# Designing a minibinder against integration host factor subunit beta

The target is integration host factor subunit beta from a Planctomycetota bacterium, a member of a family of DNA-bending proteins.

Target sequence: MEGLPRDIRYVATTKRDIARVVAERSALTQAQALDAVQFTLEAIAATVIDEGRLELRNFGVFEVKERAPRKARDPRDGSTMDVPARKVVTFRAGRELRELLERASS

The site combines helices, strands and a loop near the target's N-terminus. A 71-residue minibinder meets it with two helices.

Starting binder: NNSSGEDKENQKIKAILEMYIGLIAEEINIKENMLKKGGLSGDKEEIAESFIETLEEILKEIIDMIRAIDS

Folding the sequences together gives this model.
């Protein structure tokens, strides 16, 4: 929650709220739906780590790429330090999400 | 009429964006807990940290869009 701006005047949908919708539309209890939501989110994370790519239709694509080594300033004393090559996750929004974001910005 | 229809469409868009915020926030929480447990090593830890950073960037962009709707 510390990553969200503090002055936002809306209530974010919680995992429990999502599970309630799932339970209402399925044969699952609330507890079963909550577990299913949790396991799905864990599987998404594991897929990105283990497979290096995950496509979620209508949302977007996560892909692991390697960022080249570079030099940066050490904030402690201003000297140059080496930043080695590292793995990074990139995201490209899919059509449905892009359409929502474009409508929101107009 | 037109402003009423536009307000309803904006509230629908906002509700969808708030759902995405909730899902992304939960994914970040799961990854942070995995990192705290220390079960990841090498490339996997690096990937997990970058995944959180990417999710946080997406989250910030969605929040900024909601603010644009409200302004």
């Amino acid at each position: 929650m510390e990553g969200l701006p503090r002055d936002i005047r809306y209530v974010a949908t919680t995992k429990r709220d999502i599970a309630r919708v799932v339970a209402e539309r399925s044969a699952l209890t609330q507890a079963q739906a909550l577990d299913a939501v949790q396991f799905t989110l864990e599987a998404i994370a594991a897929t990105v780590i283990d497979e290096g790519r995950l496509e979620l239709r209508n949302f977007g694509v996560f892909e692991v790429k390697e960022r080249a080594p570079r030099k940066a300033r050490d904030p402690r004393d201003g000297s140059t330090m080496d930043v080695p090559a590292r793995k990074v996750v990139t995201f490209r929004a899919g059509r449905e999400l892009r359409e929502l974001l474009e409508r929101a910005s107009s | 009429n037109n402003s009423s229809g536009e307000d309803k469409e904006n509230q629908k868009i906002k509700a969808i964006l708030e759902m995405y915020i909730g899902l992304i926030a939960e994914e970040i929480n799961i990854k942070e807990n995995m990192l705290k447990k220390g079960g990841l090593s090498g490339d996997k830890e690096e990937i997990a940290e970058s995944f959180i950073e990417t999710l946080e960037e997406i989250l910030k962009e969605i929040i900024d869009m909601i603010r644009a709707i409200d302004s």

Every structure and outcome here is a computed prediction, and none is a measurement. Each round makes substitutions in the template, the best binder so far, and they carry forward only if they improve on it.

## The target's strands and N-terminal region

Q: What does p.Phe51Val, in binder helix 2, do?

A: The modelled interaction gets weaker. Phe51 rests against target Val48, Phe62 and Val89, whereas the valine variant cannot be placed reliably. Valine is probably too small to span this hydrophobic patch.

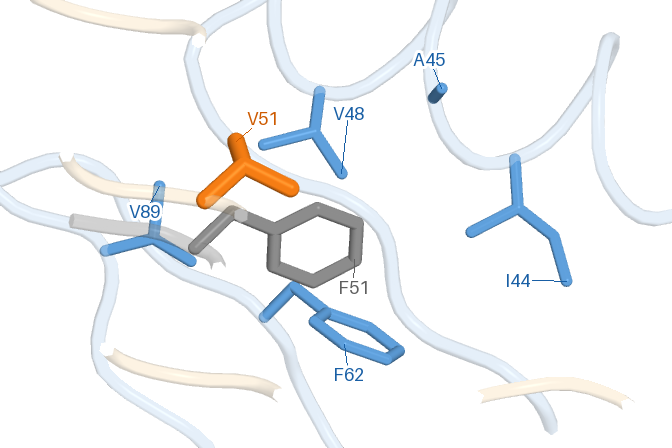
p.Phe51Val, old side chain gray and new orange, with target Val48, Phe62 and Val89 in blue. In every panel, a dashed line is a polar contact in that particular model; the description keeps to bonds found in a majority of the models.

Q: How does the neighbouring p.Ser50Tyr fare?

A: It brings a predicted loss. Ser50 lies along target Val88 and Val89, hydrogen-bonding to the Val89 backbone. The variant has no dependable pose, suggesting that a ring fits poorly so near the strand.

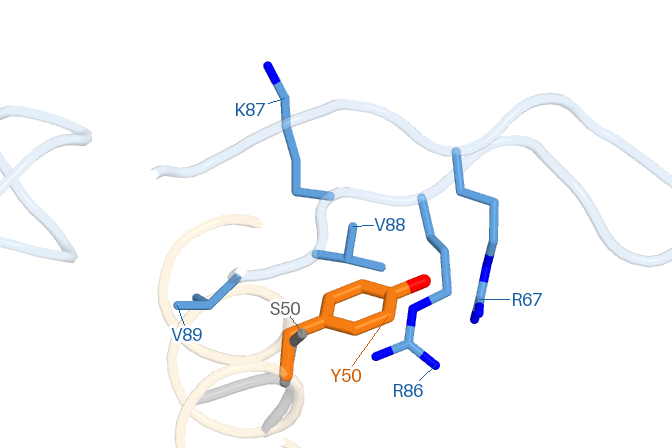
p.Ser50Tyr laid onto the template's pose, beside target Val88 and Val89.

Q: In binder helix 1, what follows from p.Leu23Val?

A: The variant underperforms in silico. Leu23 reaches target Ile18, and the shorter valine may fall short, though its position is too uncertain to tell.

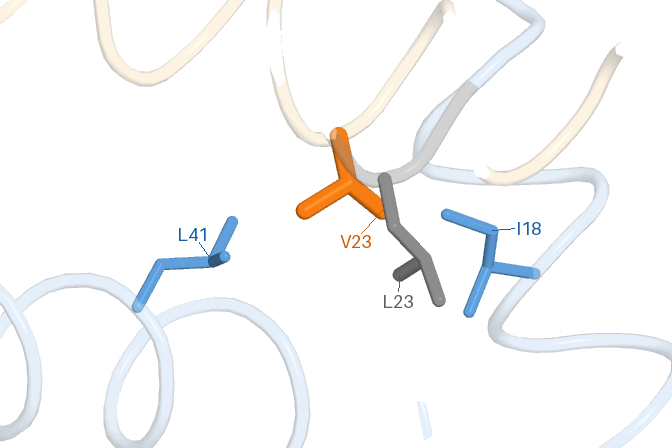
p.Leu23Val with target Ile18 and Leu41.

Q: What about p.Asn10Leu/p.Glu18Gln, both in helix 1?

A: The modelled interaction gets stronger, and both enter the template. Asn10 has no steady partner, while Leu10 grazes target Arg103. Glu18 only skims target residues Tyr10 to Thr13, but Gln18 packs against Val11, hydrogen-bonds to its backbone and pairs backbone to backbone with Thr13. Binder Met19 also gains contact with target Thr13. A neutral amide may suit this loop, but neither substitution is tested alone.

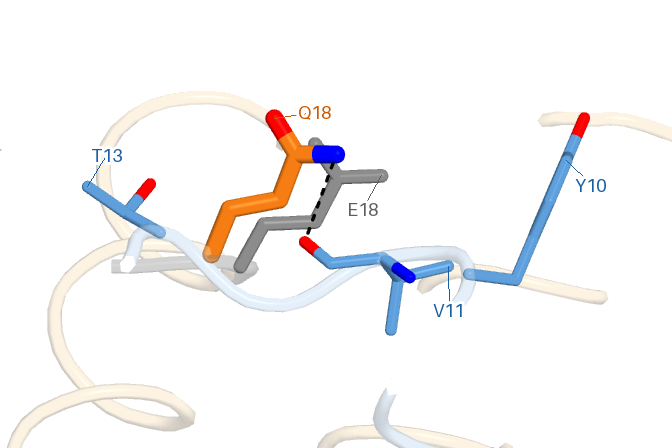
p.Glu18Gln with target Tyr10, Val11 and Thr13.

Q: Does an isomer, p.Leu23Ile, make a difference?

A: Yes, a predicted loss. Leucine's packing on target Ile18 gives way to glancing contact with Ile18 and Leu41, although binder Gln18 gains a backbone hydrogen bond to target Thr13. Both valine and isoleucine branch near the backbone, so shape probably matters here.

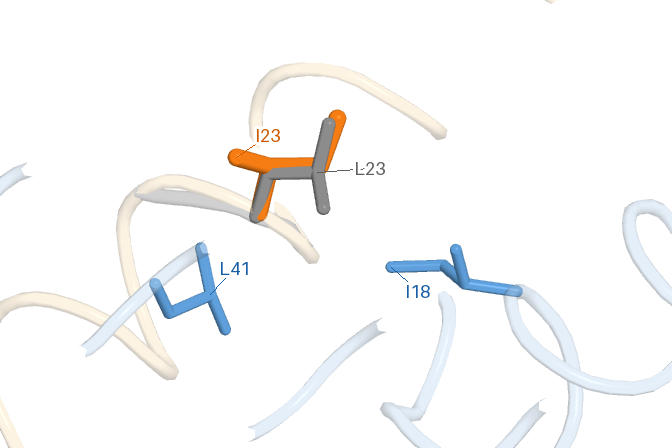
p.Leu23Ile with target Ile18 and Leu41.

Q: What happens with a tyrosine in each helix, p.Gln18Tyr/p.Ile66Tyr?

A: The predicted loss is large. In the template both positions touch target Val11, and Gln18 supplies its hydrogen bonds. No reliable complex emerges with the tyrosines, and either ring could be crowding this region.

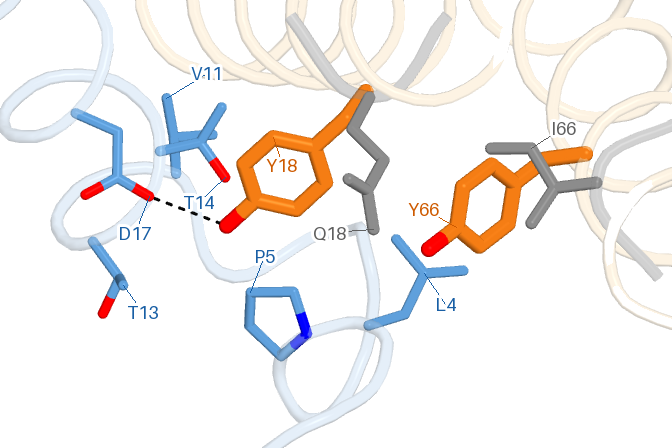
p.Gln18Tyr/p.Ile66Tyr near target Leu4, Val11 and Thr13.

## Polar positions along both binder helices

Q: How does helix 2 respond to p.Thr54Ile?

A: The modelled interaction gets much weaker. Thr54 hydrogen-bonds to the backbone of target Val89 and touches Phe91. Isoleucine lacks the hydroxyl, which may explain why the variant finds no settled placement.

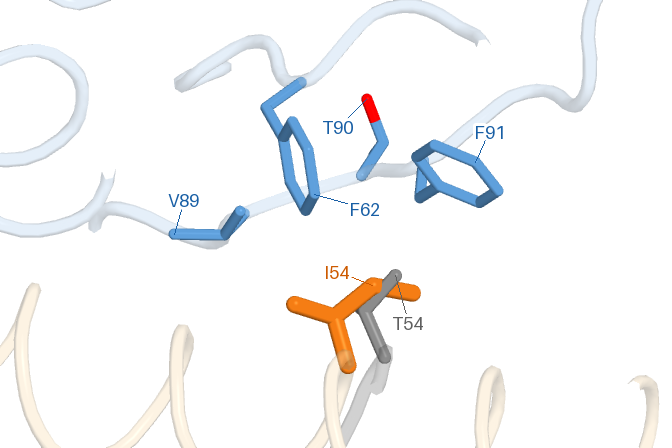
p.Thr54Ile with target Val89 and Phe91.

Q: What does p.Asn29Tyr do in helix 1?

A: It underperforms badly in silico. Asn29 has no persistent target contact, yet the variant's pose is unresolved. The contacts do not explain this result.

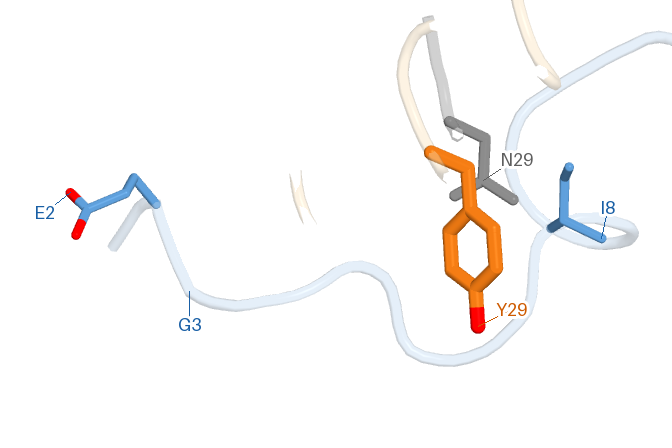
p.Asn29Tyr near target Glu2, Gly3 and Ile8.

Q: And p.Glu26Tyr/p.Ile47Phe, one in each helix?

A: A large predicted loss follows, with no trustworthy pose. Glu26 forms a salt bridge with target Lys15, and Ile47 nestles among target Val48, Ile49, Val64 and Lys87. Lost charge, added bulk or both could be responsible.

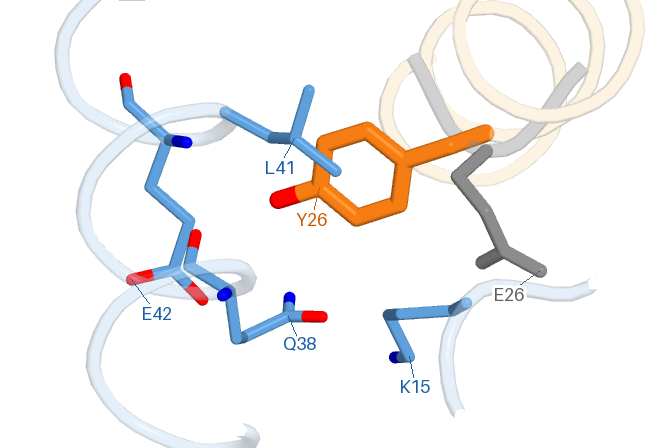
p.Glu26Tyr laid onto the template's pose, near target Lys15 and Leu41.

Q: What comes of p.Gln18Leu/p.Thr54Phe, replacing two polar side chains?

A: The modelled interaction is far weaker, and the binder's placement is uncertain. Neither new side chain can hydrogen-bond to the target backbone, as Gln18 does at Val11 and Thr54 at Val89. That reading fits earlier rounds, though the two effects are not separated.

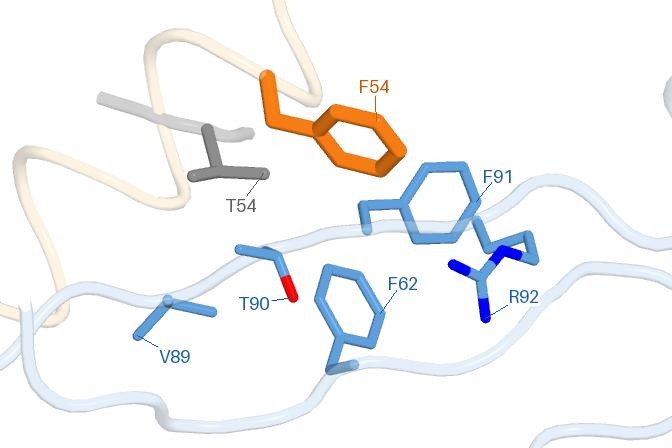
p.Thr54Phe laid onto the template's pose, beside target Val89 and Phe91.

Q: Near the end of helix 2, what does p.Arg67Lys do?

A: The prediction is essentially unchanged, so the template keeps arginine. Both residues are positively charged, and neither holds a steady target contact in this comparison.

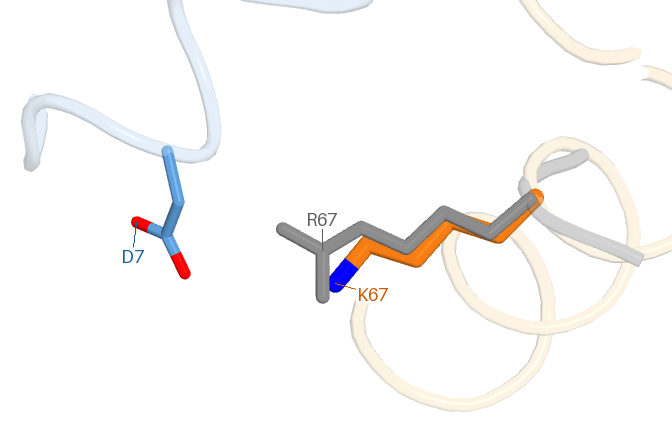
p.Arg67Lys near target Asp7.

## The target's helices and their surroundings

Q: What is the effect of p.Leu17Ala in helix 1?

A: It causes a large predicted loss. Leu17 only brushes target Leu101 and Ala104, yet the alanine variant cannot be positioned with confidence. Such light contacts hardly explain this, though leucine may also support the binder's own packing.

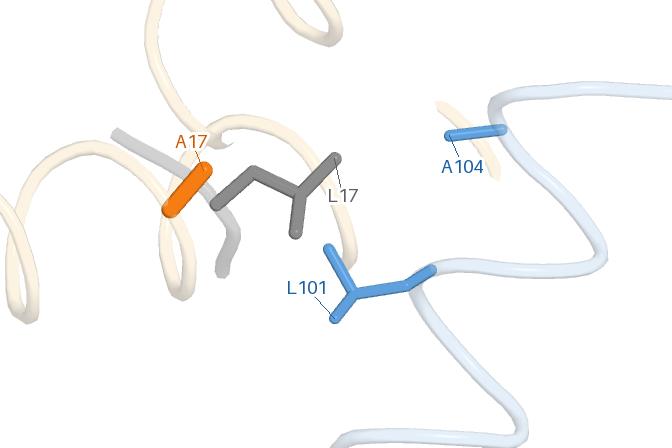
p.Leu17Ala with target Leu101 and Ala104.

Q: How does p.Tyr20Phe/p.Glu27Asp fare in the same helix?

A: It underperforms by a wide margin in silico and has no clear pose. Tyr20 sits against target Phe59 and Leu97, while Glu27 lies on target Ile44 and Ala45, hydrogen-bonding to the latter's backbone. Either the missing hydroxyl or the shorter acid might be the cause.

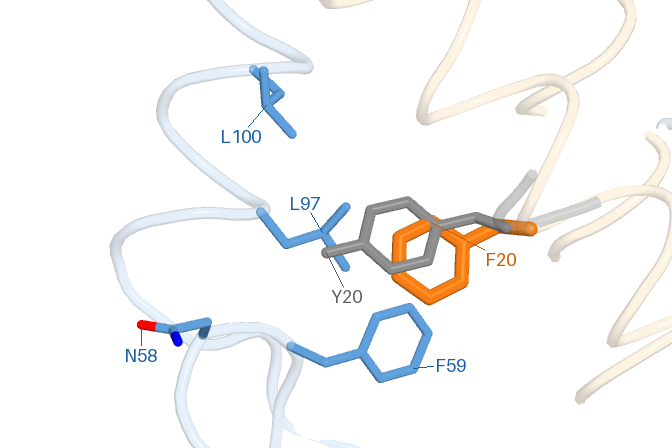
p.Tyr20Phe laid onto the template's pose, near target Phe59 and Leu97.

Q: What does p.Glu26Tyr do alone?

A: The modelled interaction gets much weaker, and the pose is unreliable. Tyrosine cannot replace the salt bridge to target Lys15, a likely reason. This substitution could account for the earlier paired loss, leaving the effect of p.Ile47Phe unknown.

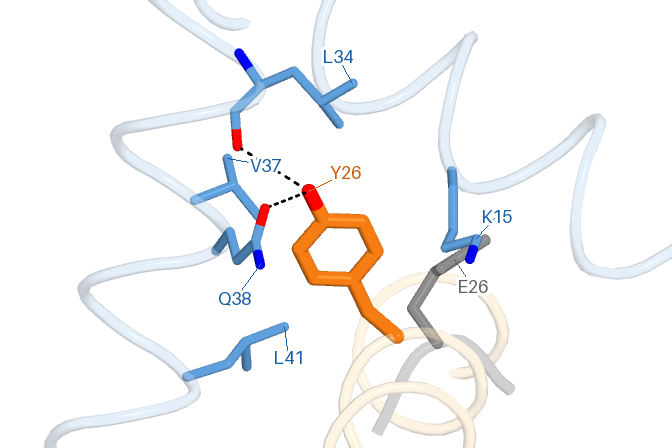
p.Glu26Tyr with target Lys15, Gln38 and Leu41.

Q: One position along, what about p.Glu27Leu?

A: It yields a predicted gain and joins the template. Leucine gives up the hydrogen bond to target Ala45 but keeps the packing on Ile44 and Ala45 and adds Leu41. This nonpolar surface probably suits hydrocarbon better than charge. Elsewhere, binder Phe51 picks up target Ala45, and binder Met19 leaves target Thr13.

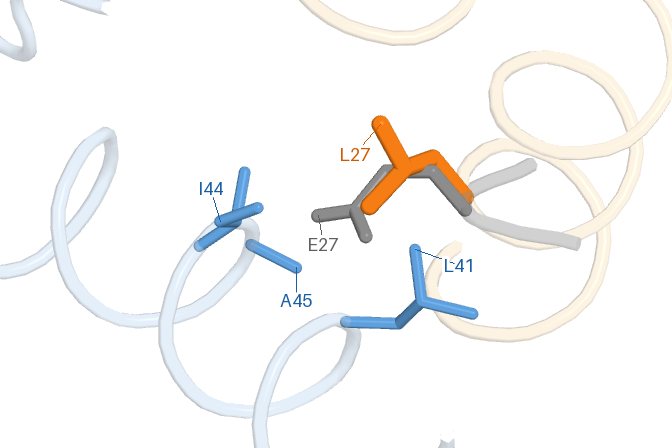
p.Glu27Leu with target Leu41, Ile44 and Ala45.

Q: What happens with p.Met65Gly, late in helix 2?

A: The modelled interaction gets much stronger, and glycine carries forward. Met65 contacts target Leu101, Ala104 and Ser105, whereas Gly65 scarcely meets Ala104. However, binder Leu17 now packs against target Leu101, and binder Met19 regains target Thr13. Removing bulk may let helix 1 seat more closely, outweighing glycine's usual cost in a helix.

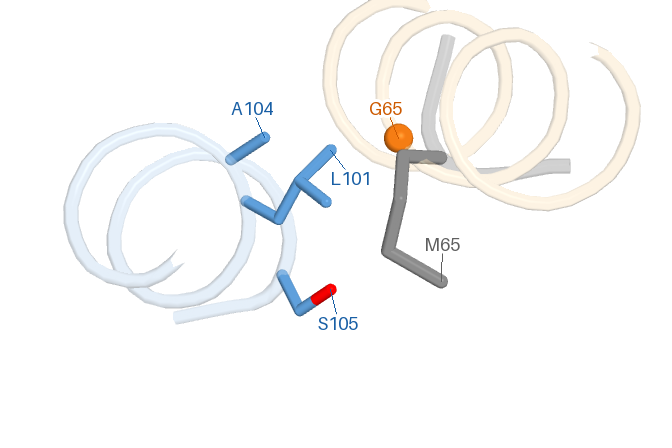
p.Met65Gly with target Leu101, Ala104 and Ser105.

Q: How does p.Ile13Ala/p.Phe51Leu, spanning both helices, compare?

A: It underperforms in silico. Ile13 packs against target Leu100 and Arg103, which alanine hardly reaches. Leu51 retains target Val48, Phe62 and Val89 but loses Ala45. Binder Leu17 gains target Leu100, apparently too little to offset thinner packing at one or both positions.

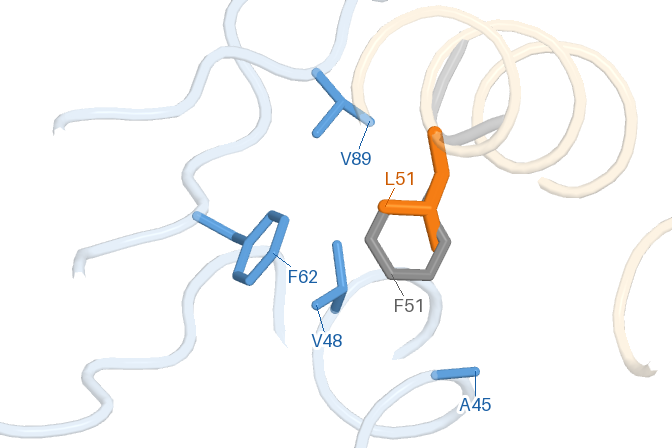
p.Phe51Leu with target Ala45, Val48, Phe62 and Val89.

Q: What follows from p.Lys31Leu in helix 1?

A: It outperforms the template in silico and is retained. Lys31 touches target Ala45 and Ile49. Leucine keeps only Ala45, which binder Phe51 releases, while binder Met34 takes up Ile49. An uncharged residue plausibly sits more comfortably on this hydrophobic stretch.

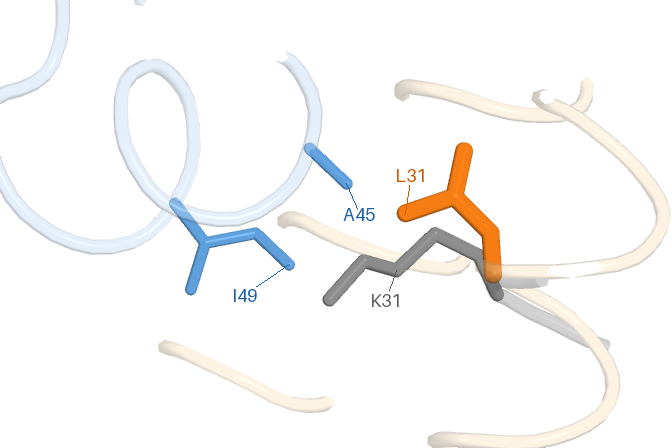
p.Lys31Leu with target Ala45 and Ile49.

Q: What does p.Lys44Arg do in helix 2?

A: The modelled interaction stays about level, and lysine remains. Both side chains lean on target Ile49 and form a salt bridge with Asp50, so either positive residue seems to serve.

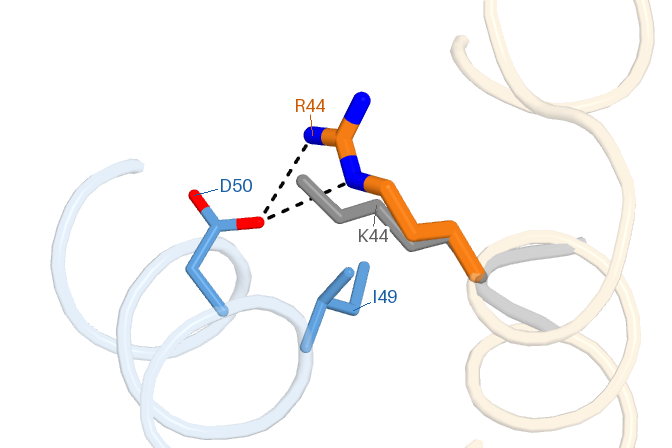
p.Lys44Arg with target Ile49 and Asp50.

## The whole interface

The best design carries p.Asn10Leu/p.Glu18Gln/p.Glu27Leu/p.Lys31Leu/p.Met65Gly. It far outperforms the start in silico, and its interface is predicted with confidence.

Final binder: NNSSGEDKELQKIKAILQMYIGLIAELINILENMLKKGGLSGDKEEIAESFIETLEEILKEIIDGIRAIDS

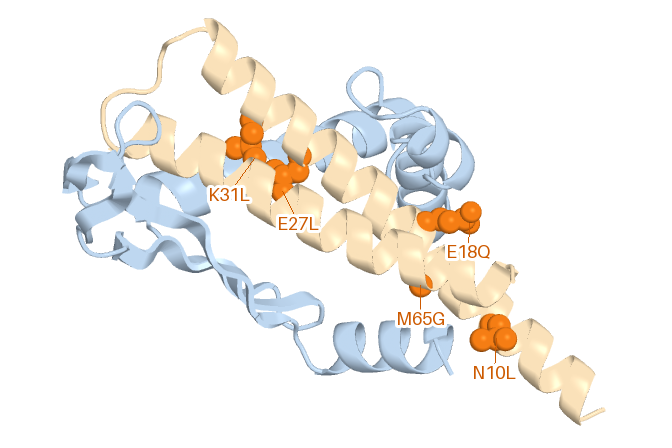
The final complex, target pale blue and binder pale orange, with side chains that differ from the start as orange spheres.

The predictions favor well-fitted hydrophobic side chains against the target's nonpolar surfaces: binder Leu23 at target Ile18, Leu27 and Leu31 around target Ala45, Leu17 at target Leu101, and Phe51 among target Val48, Phe62 and Val89. At binder position 65, they prefer glycine to methionine.

They also favor polar partners for the target's backbone and charges: binder Ser50 and Thr54 at target Val89, Glu26 at target Lys15, and lysine or arginine at position 44 facing target Asp50. Binder Gln18, Leu10 and Ile13 belong to the preferred design too, although their evidence comes only from paired substitutions.

In the binder, the predictions argue against shrinking Leu17 or Phe51, branching near the backbone at position 23, replacing Thr54 with a hydrophobic residue, and placing tyrosine at positions 26, 29 or 50.